Changing an antibody Fv against ThiS

The target is the thiamine biosynthesis protein ThiS from Bacteroidales.

Target sequence: MNIKVNNKEMIVPEGSSLSQLSQTLNLPEKGVAIAVNNQMIPRQNWLDKKLAENDQIVVIKAACGG

Starting heavy (HC) and light (LC) chains, each numbered sequentially: VH: QVQLQESGPGLVKPSETLSLTCTVSGGSITNFRYLWGWIRQPPGKGLEWIGSIFVVDPTSYNPSLKSRVTISVDTSKNQFSLKMNSMTAADTAVYYCARADFLITDNLDEGNPVYFAYWGQGTLVTVSS VL: QSALTQPPSVSGAPGQRVAISCTGSSANGGGLGAVHWYQQLPRTAPKLLIYGSSKRASGVPDRFSGSQSGTSASLVITGLQPEDEADYFCQSDDISLKATVFGTGTKVTVL

All structures and binding effects here are computed predictions, and none has been measured.

1. What do HC Asp106Pro in CDR-H3 and LC Thr100Tyr in CDR-L3 do together? Result: They are expected to help greatly, and this design becomes the template for further changes. HC Pro106 rests against the target's Lys8, as the aspartate did, while LC Tyr100 packs against the target's Cys64, which threonine only grazed. A stiffer loop and a broader aromatic surface could both contribute, but this round cannot separate them.

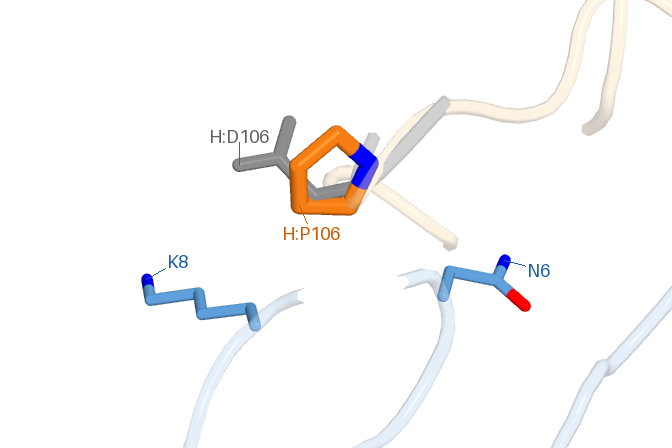
HC Asp106Pro near target Asn6 and Lys8, with the old side chain gray, the new one orange and target residues blue. The close-ups each come from a single predicted structure, whose polar contacts are dashed; the discussion ignores those that don't recur across predictions.

2. How does the template respond to HC Phe32Met in CDR-H1 with HC Gly111Pro in CDR-H3? Result: No real difference is expected, so neither is kept. HC Phe32 covers the target's nonpolar Ala33, Ala35, Met40 and Ile60, whereas methionine reaches only Met40 and Pro42. HC Pro111 settles against target Ala62 and Ala63, where glycine was barely in contact. A loss and a gain may be cancelling.

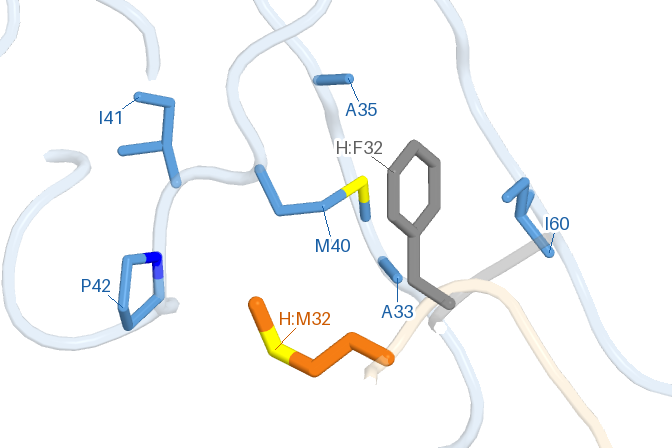
HC Phe32Met with target Ala33, Ala35, Met40, Pro42 and Ile60.

3. What about HC Asp57Asn and HC Ser60Lys, both in CDR-H2? Result: The pair is expected to leave binding much as it is, and the template stands. HC Asn57 keeps the contact with target Gly31 and adds a hydrogen bond to the backbone of Gly66. HC Lys60 extends serine's contact with target Gly65 to Gly66. These extra contacts with a presumably flexible tail bring no predicted benefit.

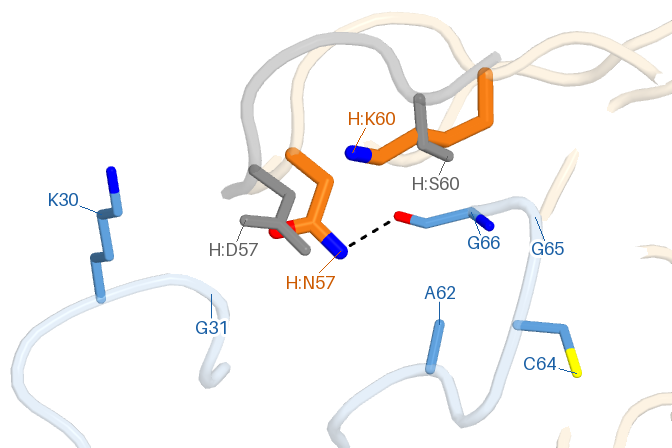
HC Asp57Asn and Ser60Lys near target Gly31 and Cys64 to Gly66.

4. What follows from HC Pro106Leu? Result: Leucine is expected neither to help nor to hurt, and proline stays. Leucine still lies against target Lys8 and also reaches Asn6. Since another nonpolar side chain serves equally well, proline's rigid ring seems not to be essential.

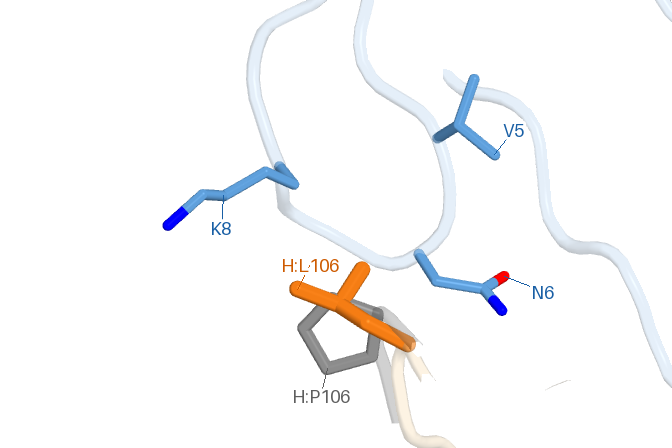
HC Pro106Leu beside target Val5, Asn6 and Lys8.

5. How does HC Phe54Trp, in CDR-H2, fare? Result: It is expected to help, and it joins the template. Phenylalanine packs only against target Ile60, while tryptophan spreads over Gly31, Val32, Ala33, Ile60 and Ala62, although HC Phe102 loses its hold on Ala62. The small glycine and alanines probably leave room for the wider ring to bury more nonpolar surface.

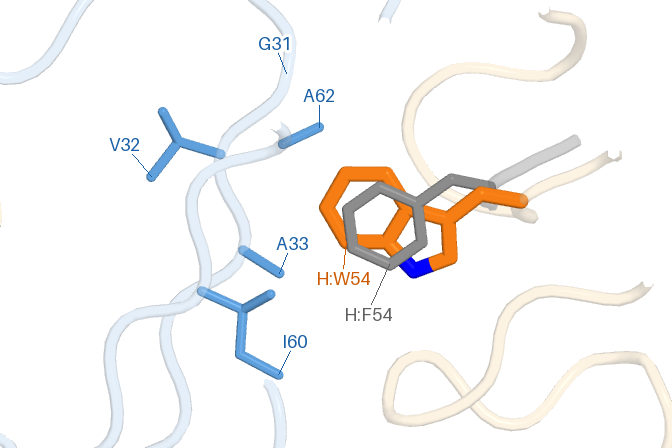
HC Phe54Trp with target Gly31, Val32, Ala33, Ile60 and Ala62.

6. What does HC Thr59Pro do in the same loop? Result: Predicted binding holds level, so threonine remains. It merely brushes target Gly66, and proline makes no lasting contact. Nearby, HC Asp57 trades packing against target Gly31 for a hydrogen bond to its backbone, with no evident advantage.

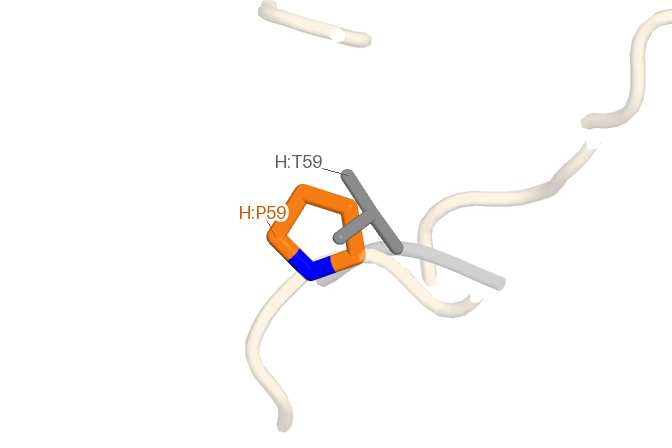
HC Thr59Pro, with no target residue close enough to draw.

7. What happens when HC Pro58Gly and HC Ser60Asn in CDR-H2 accompany HC Glu110Pro in CDR-H3? Result: The trio is expected to help, and all three enter the template. HC position 58 has no stable target contact before or after. HC Asn60 keeps serine's hydrogen bond to the target's Cys64 backbone but leaves Gly65. HC Pro110 forms a backbone hydrogen bond to target Lys61, which glutamate hardly touched, as HC Asp109 loses its own. HC Asp57 also gains a bond to the target's Gly66 backbone. The loops may be better seated, though no single change can take the credit.

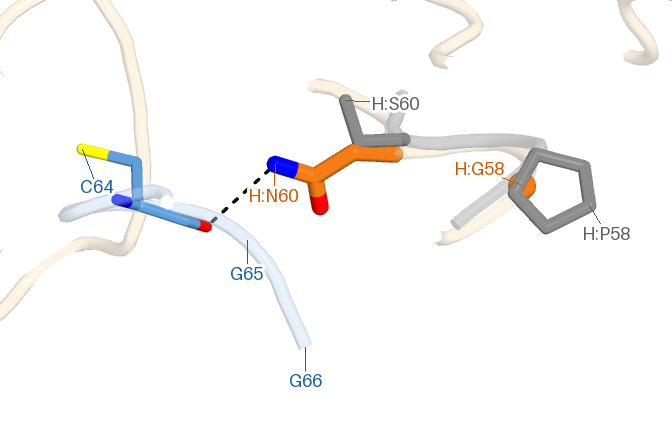
HC Ser60Asn and Pro58Gly near target Cys64, Gly65 and Gly66.

8. Where does HC Trp54Ile lead? Result: This change is expected to hurt, and tryptophan stays. Isoleucine loses the whole target patch from Gly31 to Ala33, along with Ile60 and Ala62, and neighboring HC Val56 and Asp57 lose contacts too. Being hydrophobic is apparently not enough: the order of tryptophan, phenylalanine, then isoleucine suggests that reach and breadth matter.

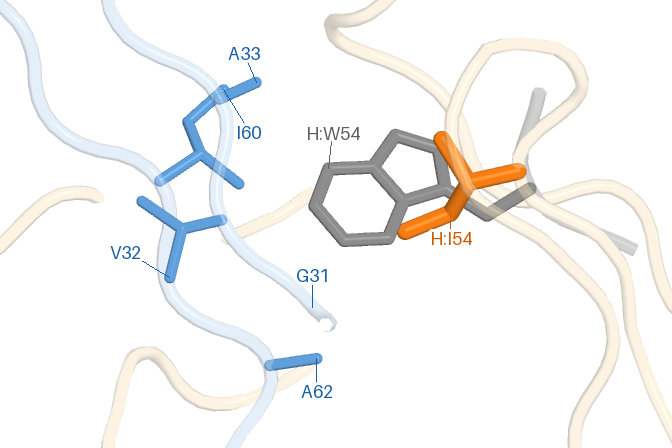
HC Trp54Ile with target Gly31, Val32, Ala33, Ile60 and Ala62.

9. And LC Lys55Asn, in CDR-L2? Result: No effect to speak of is expected, and the change is set aside. Neither residue holds a contact with the target, which probably explains why removing the charge matters so little.

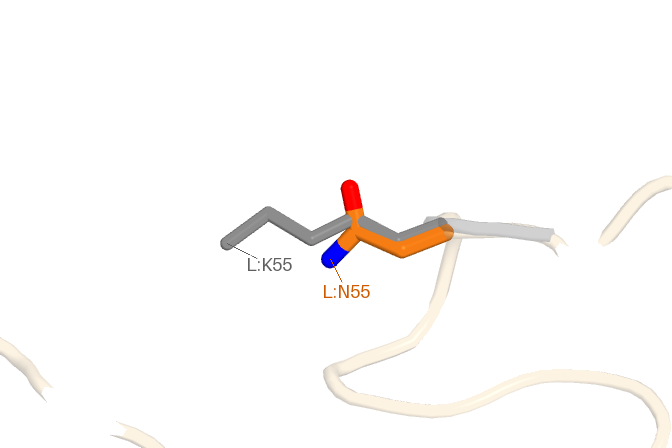
LC Lys55Asn, with no target residue near enough to show.

10. What comes of combining HC Phe32Leu, HC Leu108Val in CDR-H3 and LC Lys98His in CDR-L3? Result: Together they are expected to hurt badly, and all are dropped. HC Leu32 retains target Met40 but gives up Ala33, Ala35 and Ile60. HC Val108 still meets target Val59 but lacks the backbone hydrogen bond to Lys61. LC His98, like the lysine, only skims the target's tail. Round 2 lost the same HC Phe32 contacts without a net penalty, so the damage may come from weakening several places at once.

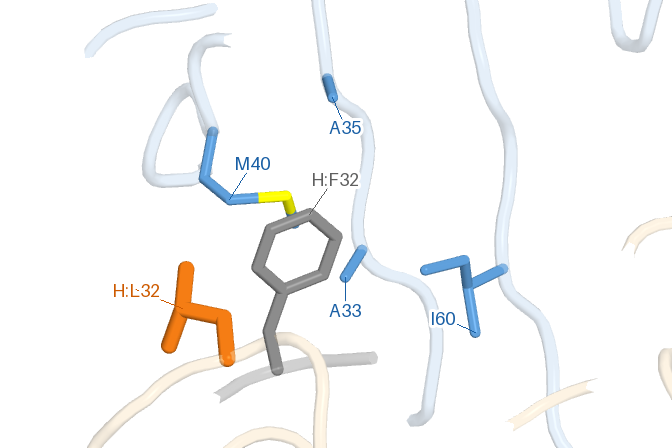
HC Phe32Leu with target Ala33, Ala35, Met40 and Ile60.

11. What is the effect of HC Pro106Arg? Result: Arginine is expected to hurt, so the template keeps proline. Both pack against target Lys8, so contacts alone do not explain the result. Because leucine was tolerated, a plausible cause is repulsion between the positive charges of arginine and lysine.

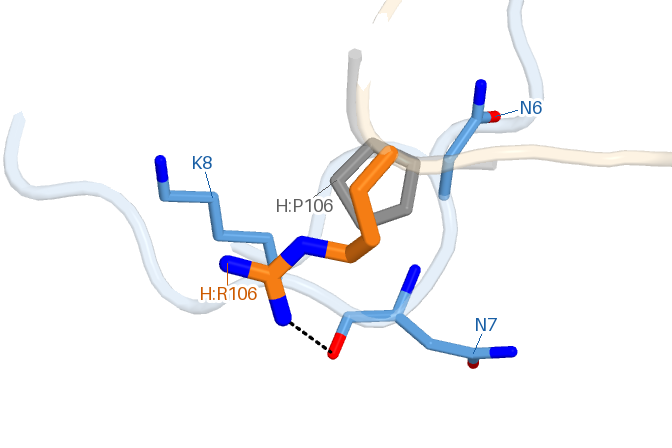
HC Pro106Arg near target Asn6, Asn7 and Lys8.

12. How does HC Gly111Leu play out? Result: The swap is expected to hurt and is not adopted. Leucine packs against target Lys61 and Ala63, which glycine barely reached. However, HC Thr105 loses its backbone hydrogen bond to target Asn6, HC Pro106 leaves Lys8, and HC Leu108 shifts from Val59 to Val5 and Asn6. Leucine's bulk seems to displace the loop in a way that the more compact proline of round 2 did not.

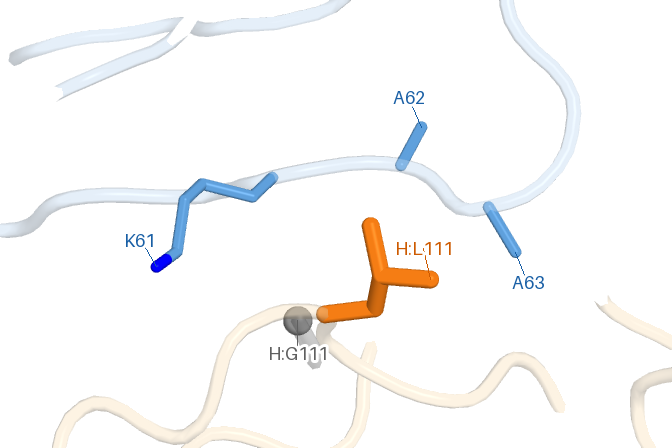
HC Gly111Leu beside target Lys61, Ala62 and Ala63.

13. What about HC Asn112Gln in CDR-H3 with LC Lys98Leu? Result: The expected effect is neutral, and the template is unchanged. HC Gln112 keeps the main-chain pairing with target Lys61, extends it to Ala63 and packs against Ile60 and Lys61, but lacks asparagine's additional bond to the Lys61 backbone. LC Leu98 makes firmer contact with target Cys64. The exchanges appear to balance.

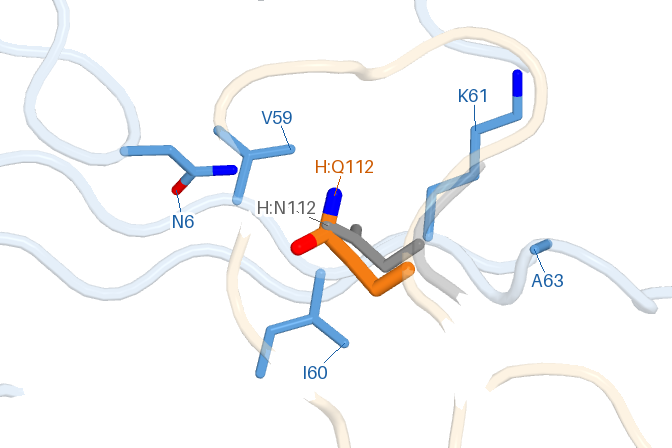
HC Asn112Gln with target Asn6, Val59, Ile60, Lys61 and Ala63.

14. What does HC Val56Gly, in CDR-H2, bring? Result: It is expected to make little difference, and valine stays. The contact with target Ala33 disappears, and HC Asp57 lets go of Gly31 and Gly66. These contacts seem dispensable, perhaps because HC Phe32 and Trp54 already cover Ala33 in the template.

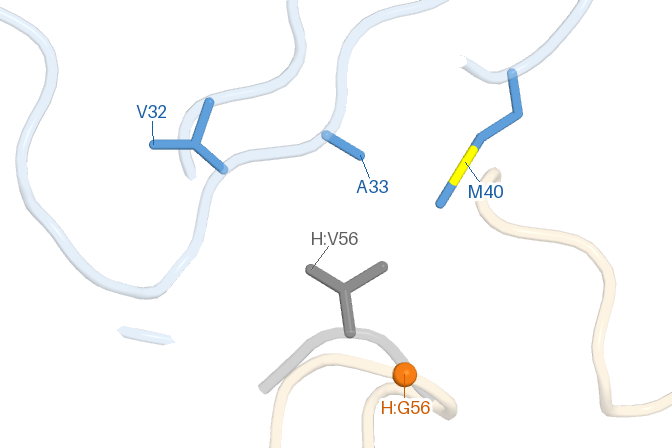
HC Val56Gly near target Val32, Ala33 and Met40.

15. How do HC Pro106Lys, HC Leu108Pro and LC Asp93Met, this last in CDR-L3, act together? Result: The combination is expected to hurt and is discarded. HC Lys106 leaves target Lys8 and only grazes Asn6. HC Pro108 keeps the backbone bond to target Lys61 but loses Val59. LC Met93 adds target Ala63 to aspartate's contact with Cys64. Charge repulsion, as inferred in round 11, and lost leucine packing are both possible causes.

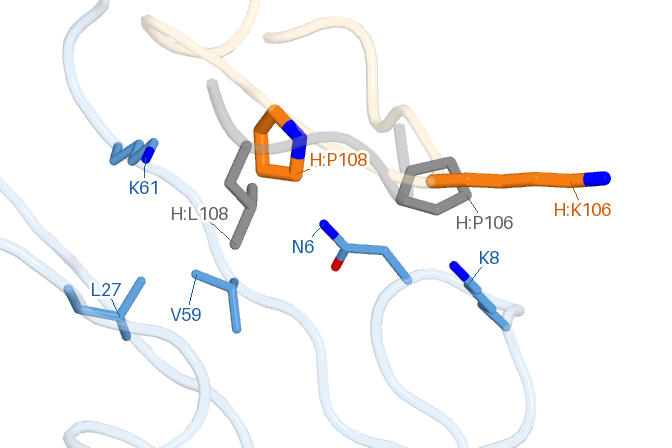
HC Leu108Pro and Pro106Lys with target Asn6, Lys8, Val59 and Lys61.

16. What do HC Val114Ala in CDR-H3 and LC Gly29Ile in CDR-L1 do? Result: Binding is expected to stay about the same, and neither is retained. Neither position has a lasting target contact before or after, so the altered side-chain sizes probably count for little.

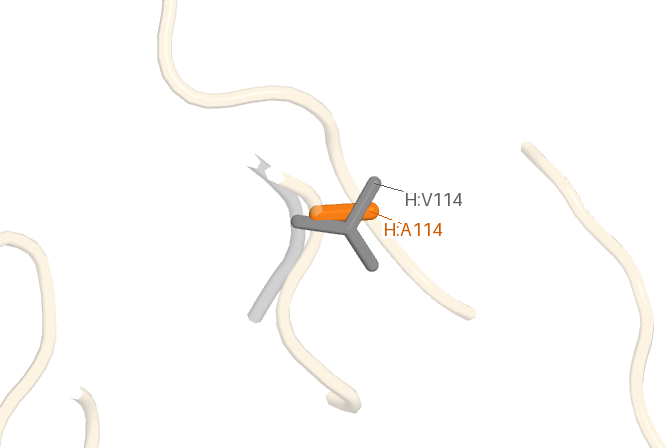
HC Val114Ala, with no target residue within drawing distance.

The best design is the template from round 7, carrying HC Phe54Trp, Pro58Gly, Ser60Asn, Asp106Pro and Glu110Pro with LC Thr100Tyr. It is predicted to bind far better than the start, and its modelled interface is confident.

Final sequences: VH: QVQLQESGPGLVKPSETLSLTCTVSGGSITNFRYLWGWIRQPPGKGLEWIGSIWVVDGTNYNPSLKSRVTISVDTSKNQFSLKMNSMTAADTAVYYCARADFLITPNLDPGNPVYFAYWGQGTLVTVSS VL: QSALTQPPSVSGAPGQRVAISCTGSSANGGGLGAVHWYQQLPRTAPKLLIYGSSKRASGVPDRFSGSQSGTSASLVITGLQPEDEADYFCQSDDISLKAYVFGTGTKVTVL

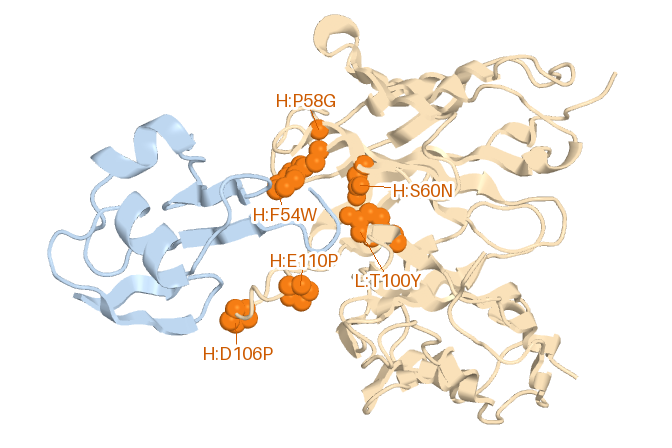
The whole final complex, with the target pale blue, the binder pale orange and side chains that differ from the start as orange spheres.

What does this target want from a binder? The predictions favor broad aromatic cover of its nonpolar face around Ala33 and Ile60. Tryptophan at HC 54 is the clearest preference, supported by HC Phe32, Phe102 and Ile104. They also favor a CDR-H3 that makes backbone hydrogen bonds, from HC Thr105 to target Asn6 and from HC Leu108, Pro110 and Asn112 to target Lys61. Proline or leucine suits HC 106 beside target Lys8, and a compact residue suits HC 111. At the target's Cys64, the favored design offers packing from LC Tyr100 and Asp93 and a hydrogen bond from HC Asn60, though none was tested alone.

The predictions argue against isoleucine at HC 54, positive charge at HC 106, leucine's bulk at HC 111, and shrinking HC Phe32 and Leu108 together. Extra contacts with the target's terminal glycines, or changes only at positions away from its surface, are expected to offer little.